Designing a minibinder against a Marinomonas DUF2789 domain-containing protein

The site on this Marinomonas DUF2789 domain-containing protein posed a problem of mixed chemistry. Its helices presented valine, isoleucine and methionine side chains among acidic and basic ones, with loop backbone accessible nearby. A binder had to cover the nonpolar surface while accommodating the polar groups around it.

Target sequence: METQVHSINALFEQLGLDGTKRGIEKFVVASAPIPSHVNLWDAPIWTEAQATALKQMKADDADWSEVVDQLDVMLRA

Starting binder, 89 residues: SSRRRRRLLRRRARSVQREFIRIMRENGIKDEEARYRFVDIMLSLWSFVDYILDSDLDDETKMLLFDMAVARARELILAVIRESKKRRR

The binder initially laid its first helix along the target from E66 to A77, and its second across the target's K21 to A32, reaching over to M74. All structures and effects on binding were computed predictions, not measurements. Every substitution was in the binder, and each mutant was compared with the parent sequence, meaning the best design up to that point.

1. Y36->L ranked lower than the parent sequence. On the binder's second helix, the tyrosine had rested against the target's E25, K26 and V29. Leucine kept E25 and V29 but lost K26, which suggested that the longer aromatic side chain covered this stretch of helix better.

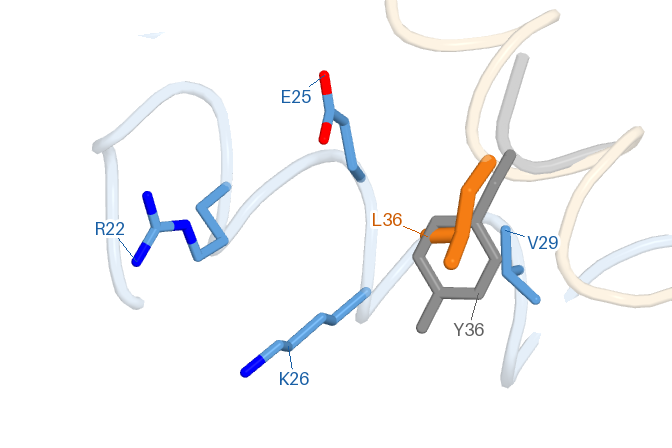
Y36->L is shown with the old side chain in gray, the new one in orange, and target residues R22, E25, K26 and V29 in blue. Throughout, dashed lines are the polar contacts of just the one model drawn; only those that persist from model to model count as bonds in the text.

2. R35->M with L43->A ranked far lower. In the second helix, R35 had hydrogen-bonded to the backbone of target V29 and A32, while L43 had sat against target K21, I24 and M74. The mutant could not be placed reliably on the target. Methionine lacks arginine's hydrogen-bond donors and alanine lacks leucine's bulk, so either loss could have been responsible.

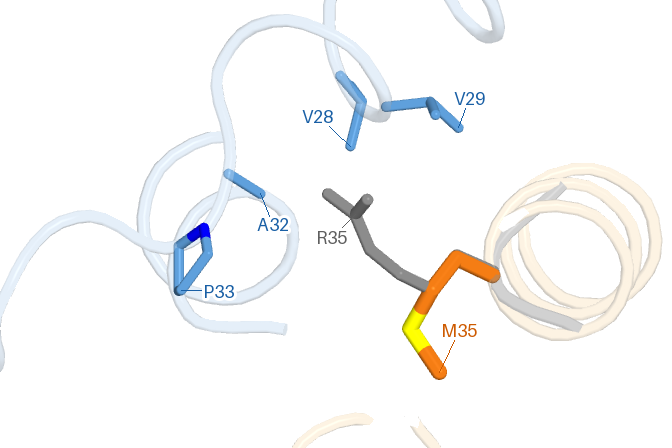
R35->M is laid onto the parent's pose beside target V28, V29, A32 and P33.

3. Combining R14->E and R25->W in the first helix left the ranking about the same, and the parent sequence was kept. Position 14 exchanged packing against target D69 and Q70 for a negative charge close to D69. Position 25 moved its hydrogen bond from the backbone of target R76 to that of A77, and binder R10 gained one to target Q70. Gains and losses may have cancelled.

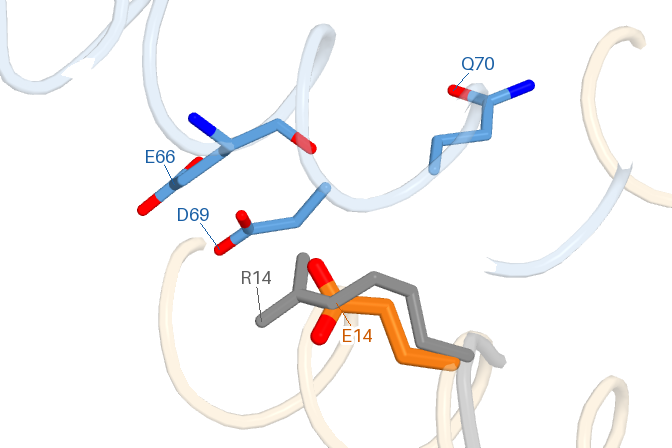
R14->E is shown with target E66, D69 and Q70.

4. The mutant carrying R18->Y and R35->F ranked far lower. Tyrosine on the first helix touched target V73, as the arginine had. F35 lay against target V28, V29, A32 and A77, and binder R11 gained a salt bridge to target E66, but the hydrogen bonds from position 35 to the target backbone were gone. Extra nonpolar contact apparently did not replace them, although Y18 may have shared the blame.

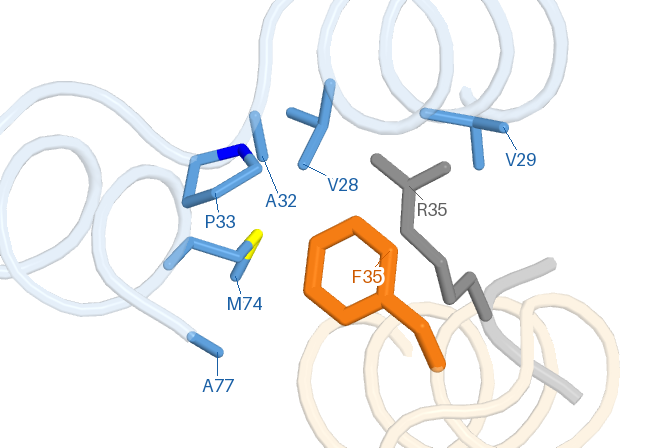
R35->F appears among target V28, V29, A32, P33, M74 and A77.

5. D40->N ranked level with the parent sequence and was not retained. This second-helix aspartate had formed a salt bridge with target K21 while sitting near the like-charged target E25. Asparagine gave up the bridge and hydrogen-bonded to E25 instead, so relief from repulsion probably balanced the lost attraction.

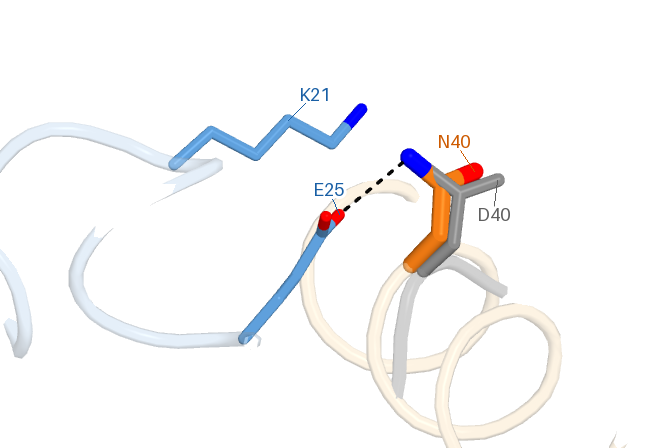
D40->N is drawn with target K21 and E25.

6. Pairing R35->A with D40->W gave a far lower rank. No dependable model of the complex emerged, so the new contacts were unknown. Alanine could not have made arginine's bonds to the backbone of target V29 and A32, and tryptophan put a bulky ring at a position that had faced target K21 and E25. Their effects could not be separated.

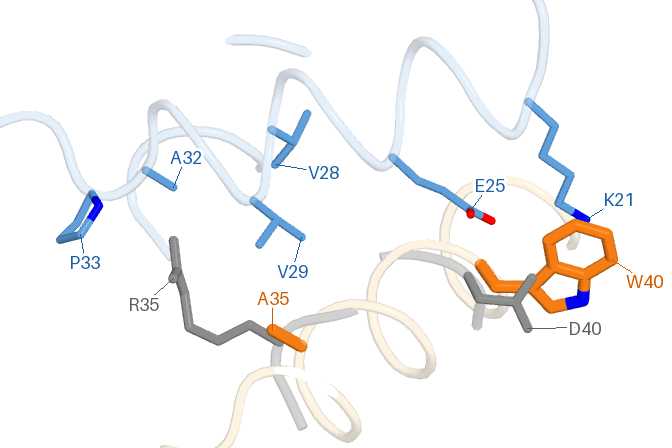
R35->A and D40->W are shown with target K21, E25, V28, V29, A32 and P33.

7. R14->K together with Y36->F ranked lower. The lysine formed salt bridges with target E66 and D69, which looked favorable, though it lost arginine's contact with Q70. Phenylalanine kept target E25 and V29 but lost K26, just as leucine had. That repetition pointed to a role for the full tyrosine, hydroxyl included, without excluding a cost at position 14.

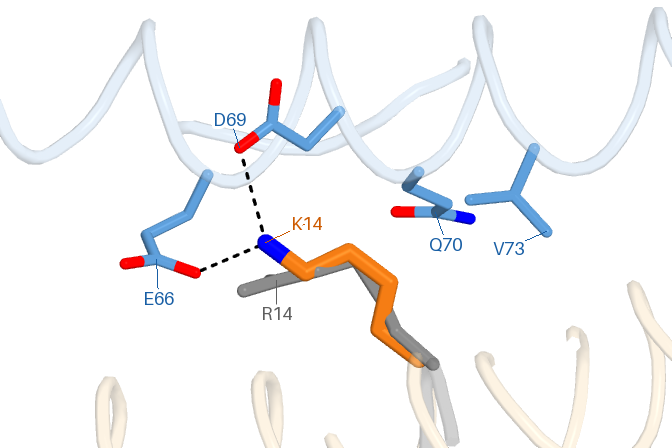
R14->K appears beside target E66, D69, Q70 and V73.

8. With R18->N and R35->Y, the design ranked far lower. Its placement on the target was too uncertain to interpret. Asparagine offered less surface for target V73, and tyrosine, despite its hydroxyl, was probably a poor stand-in for a flexible arginine whose guanidinium could span the backbone of target V29 and A32.

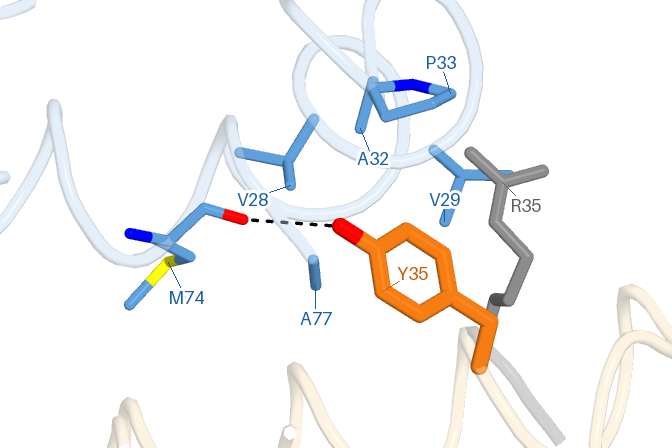
R35->Y is drawn with target V28, V29, A32, P33, M74 and A77.

9. R7->I and R10->V, near the start of the first helix, ranked far lower. R7 had made a salt bridge with target E66, and R10 a hydrogen bond to the backbone of target H6. Both branched replacements merely grazed E66. Nonpolar side chains seemed ill suited to this acidic edge of the site.

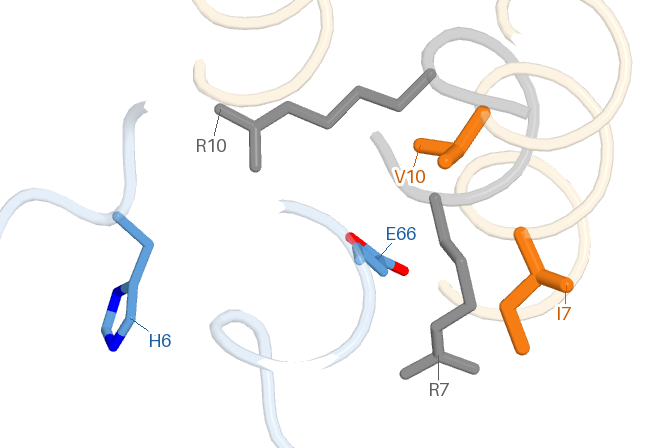
R7->I and R10->V are shown with target H6 and E66.

10. R7->H and R10->E, at the same positions, ranked lower. The histidine made no lasting contact with the target, and the glutamate lay against target E66, bringing like charges together. Lost attraction and added repulsion plausibly accounted for the decline, but the contacts did not explain why it was smaller than with the nonpolar pair.

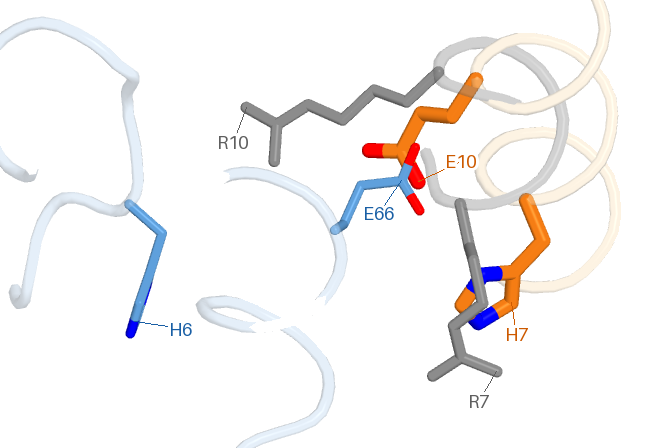
R7->H and R10->E appear with target H6 and E66.

11. L43->A on its own ranked far lower, and no reliable bound arrangement was found. This isolated a substitution from the second mutant and showed that it was damaging by itself. Leucine had reached from the second helix to target K21, I24 and M74, and cutting it to a methyl group presumably left a hollow where it had linked the target's helices.

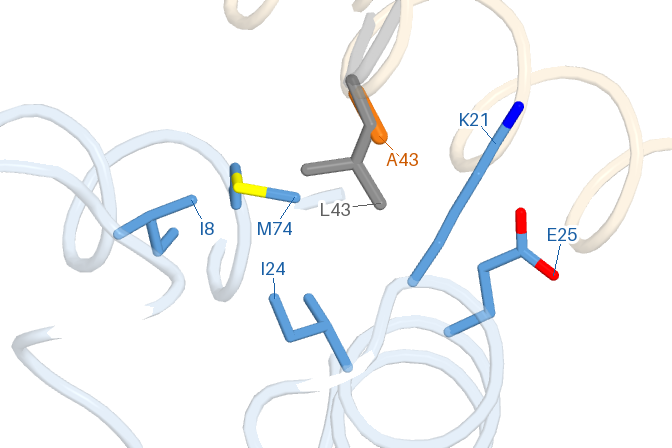
L43->A is shown among target I8, K21, I24, E25 and M74.

12. R10->H with D40->S ranked higher and became the parent sequence. The histidine gave up the bond to the backbone of target H6 and settled against E66. Serine hydrogen-bonded to both target K21 and E25, and binder Y36 picked up target R22. A hydroxyl can both accept and donate, which may have suited these opposite charges better than aspartate or asparagine did, but neither substitution was tested alone.

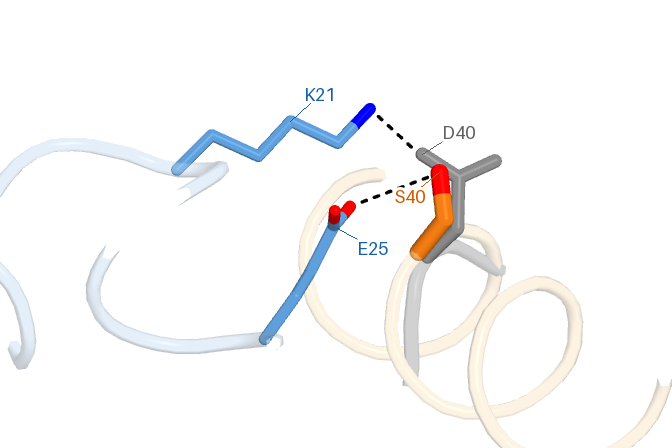
D40->S is drawn with target K21 and E25.

13. R18->L plus Y36->I ranked far lower than the new parent sequence. Leucine preserved the contact with target V73. Isoleucine only brushed target E25 and V29, where tyrosine had covered R22, E25, K26 and V29. Elsewhere, target M74 lost binder Q17 and gained binder V39. The reduced coverage at position 36 was the likelier cause, in keeping with the earlier replacements there.

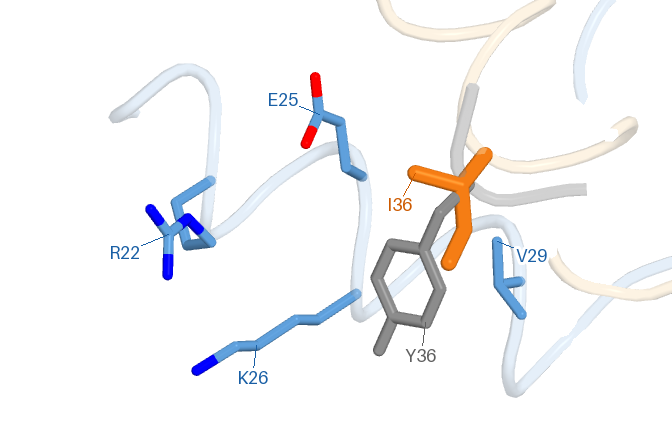
Y36->I appears beside target R22, E25, K26 and V29.

14. The single substitution R35->V ranked far lower. Valine still touched target V29, and binder E32 and F38 gained contacts with target V29 and A77, respectively, but the hydrogen bonds to the backbone of target V29 and A32 disappeared. With no accompanying substitution, this was the clearest evidence that the arginine mattered, most likely through those bonds.

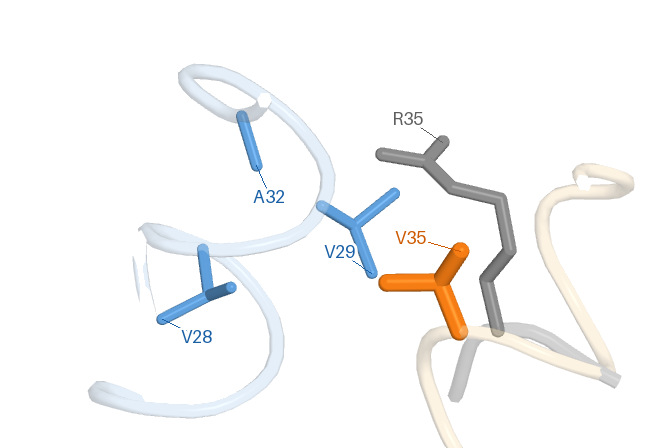
R35->V is shown with target V28, V29 and A32.

15. S44->D ranked higher and was carried forward. On the second helix, a hydrogen bond to target K21 became a salt bridge. Unlike the original aspartate at binder position 40, a helical turn away, this one reached the lysine with no close approach to target E25. It therefore seemed to supply the attraction without the repulsion.

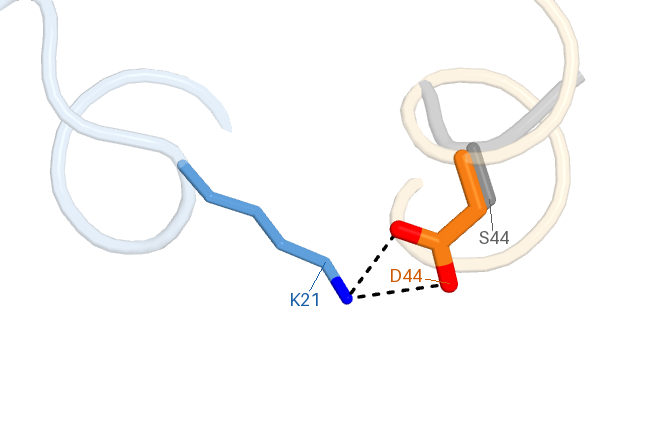
S44->D is drawn with target K21.

16. Introducing R3->G and I21->V into the first helix lowered the rank. Position 3 had no persistent target contact before or after. Valine kept target A77 but no longer reached V73, and binder Q17 lost target M74. Thinner hydrophobic packing was a reasonable explanation, though glycine might also have loosened the start of the helix.

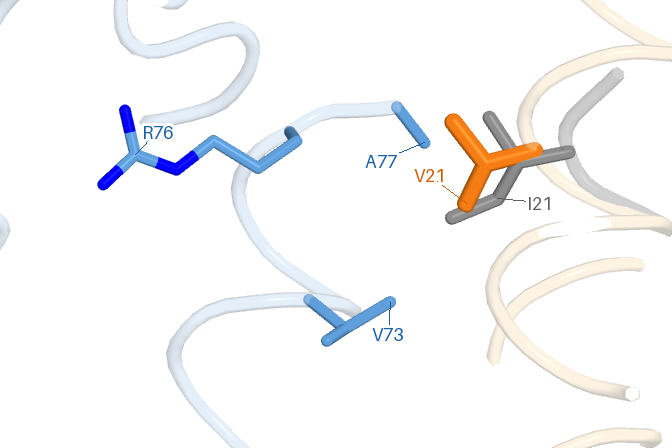
I21->V appears with target V73, R76 and A77.

17. Q17->L with V39->A ranked higher, giving the next parent sequence. On the first helix, leucine stayed against target V73 but dropped glutamine's contact with M74 and its hydrogen bond to the Q70 backbone. On the second, alanine still met target E25 and V28. Binder I21 now reached target R76, and binder M42 reached target M74. A more nonpolar residue at 17 and a smaller one at 39 may have let the helices seat better, though the credit belonged to the pair.

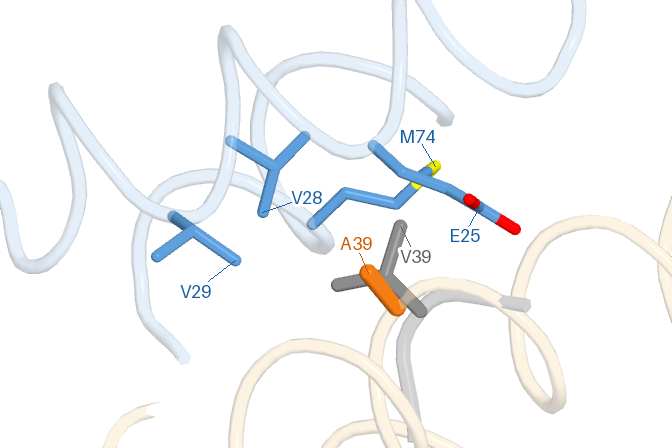
V39->A is shown among target E25, V28, V29 and M74.

18. M42->R left the rank essentially unchanged, so methionine stayed. From the second helix, arginine maintained the contact with target M74 and added hydrogen bonds to the backbone of M74 and A77, while binder A39 lost target V28. That loss, or the cost of taking a charged group out of water, may have offset the new bonds.

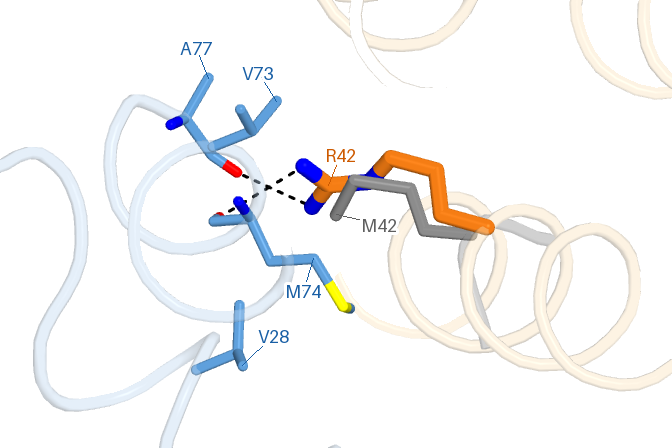
M42->R is drawn with target V28, V73, M74 and A77.

The best design was the seventeenth mutant, which carried R10->H, Q17->L, V39->A, D40->S and S44->D. It ranked far higher than the starting binder, and its interface was predicted with confidence. In that final model, binder H10 hydrogen-bonded to target E66.

Final sequence: SSRRRRRLLHRRARSVLREFIRIMRENGIKDEEARYRFASIMLDLWSFVDYILDSDLDDETKMLLFDMAVARARELILAVIRESKKRRR

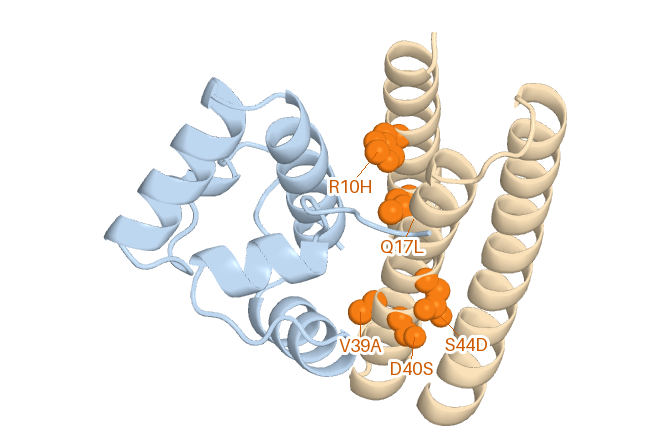
The whole final complex is shown with the target in pale blue, the binder in pale orange, and side chains that differ from the start as orange spheres.

The predictions favored a binder anchored through positions 35, 36 and 43 of its second helix. Position 35 called for arginine to bond to the backbone of target V29 and A32, position 36 for tyrosine to lie across target E25, K26 and V29, and position 43 for leucine's bulk against target I24 and M74. Around the target's K21 and E25, the preferred arrangement was a small neutral hydroxyl at binder position 40, serving both charges, and an aspartate at 44, paired with the lysine alone.

Along the first helix, the models favored nonpolar cover for target V73 and A77, with isoleucine at binder position 21 and leucine at 17, the latter supported only in combination with alanine at 39. Near target E66 they favored polar partners, namely arginine at binder position 7 and histidine at 10, although neither position was varied alone.

The changes to avoid, by these predictions, were trading the arginine at 35 for packing, shrinking the side chains at 36 or 43 and probably 21, and making both 7 and 10 nonpolar. Positions 14, 25 and 42 tolerated some change without benefit, and added hydrogen bonds or salt bridges did not by themselves ensure stronger predicted binding.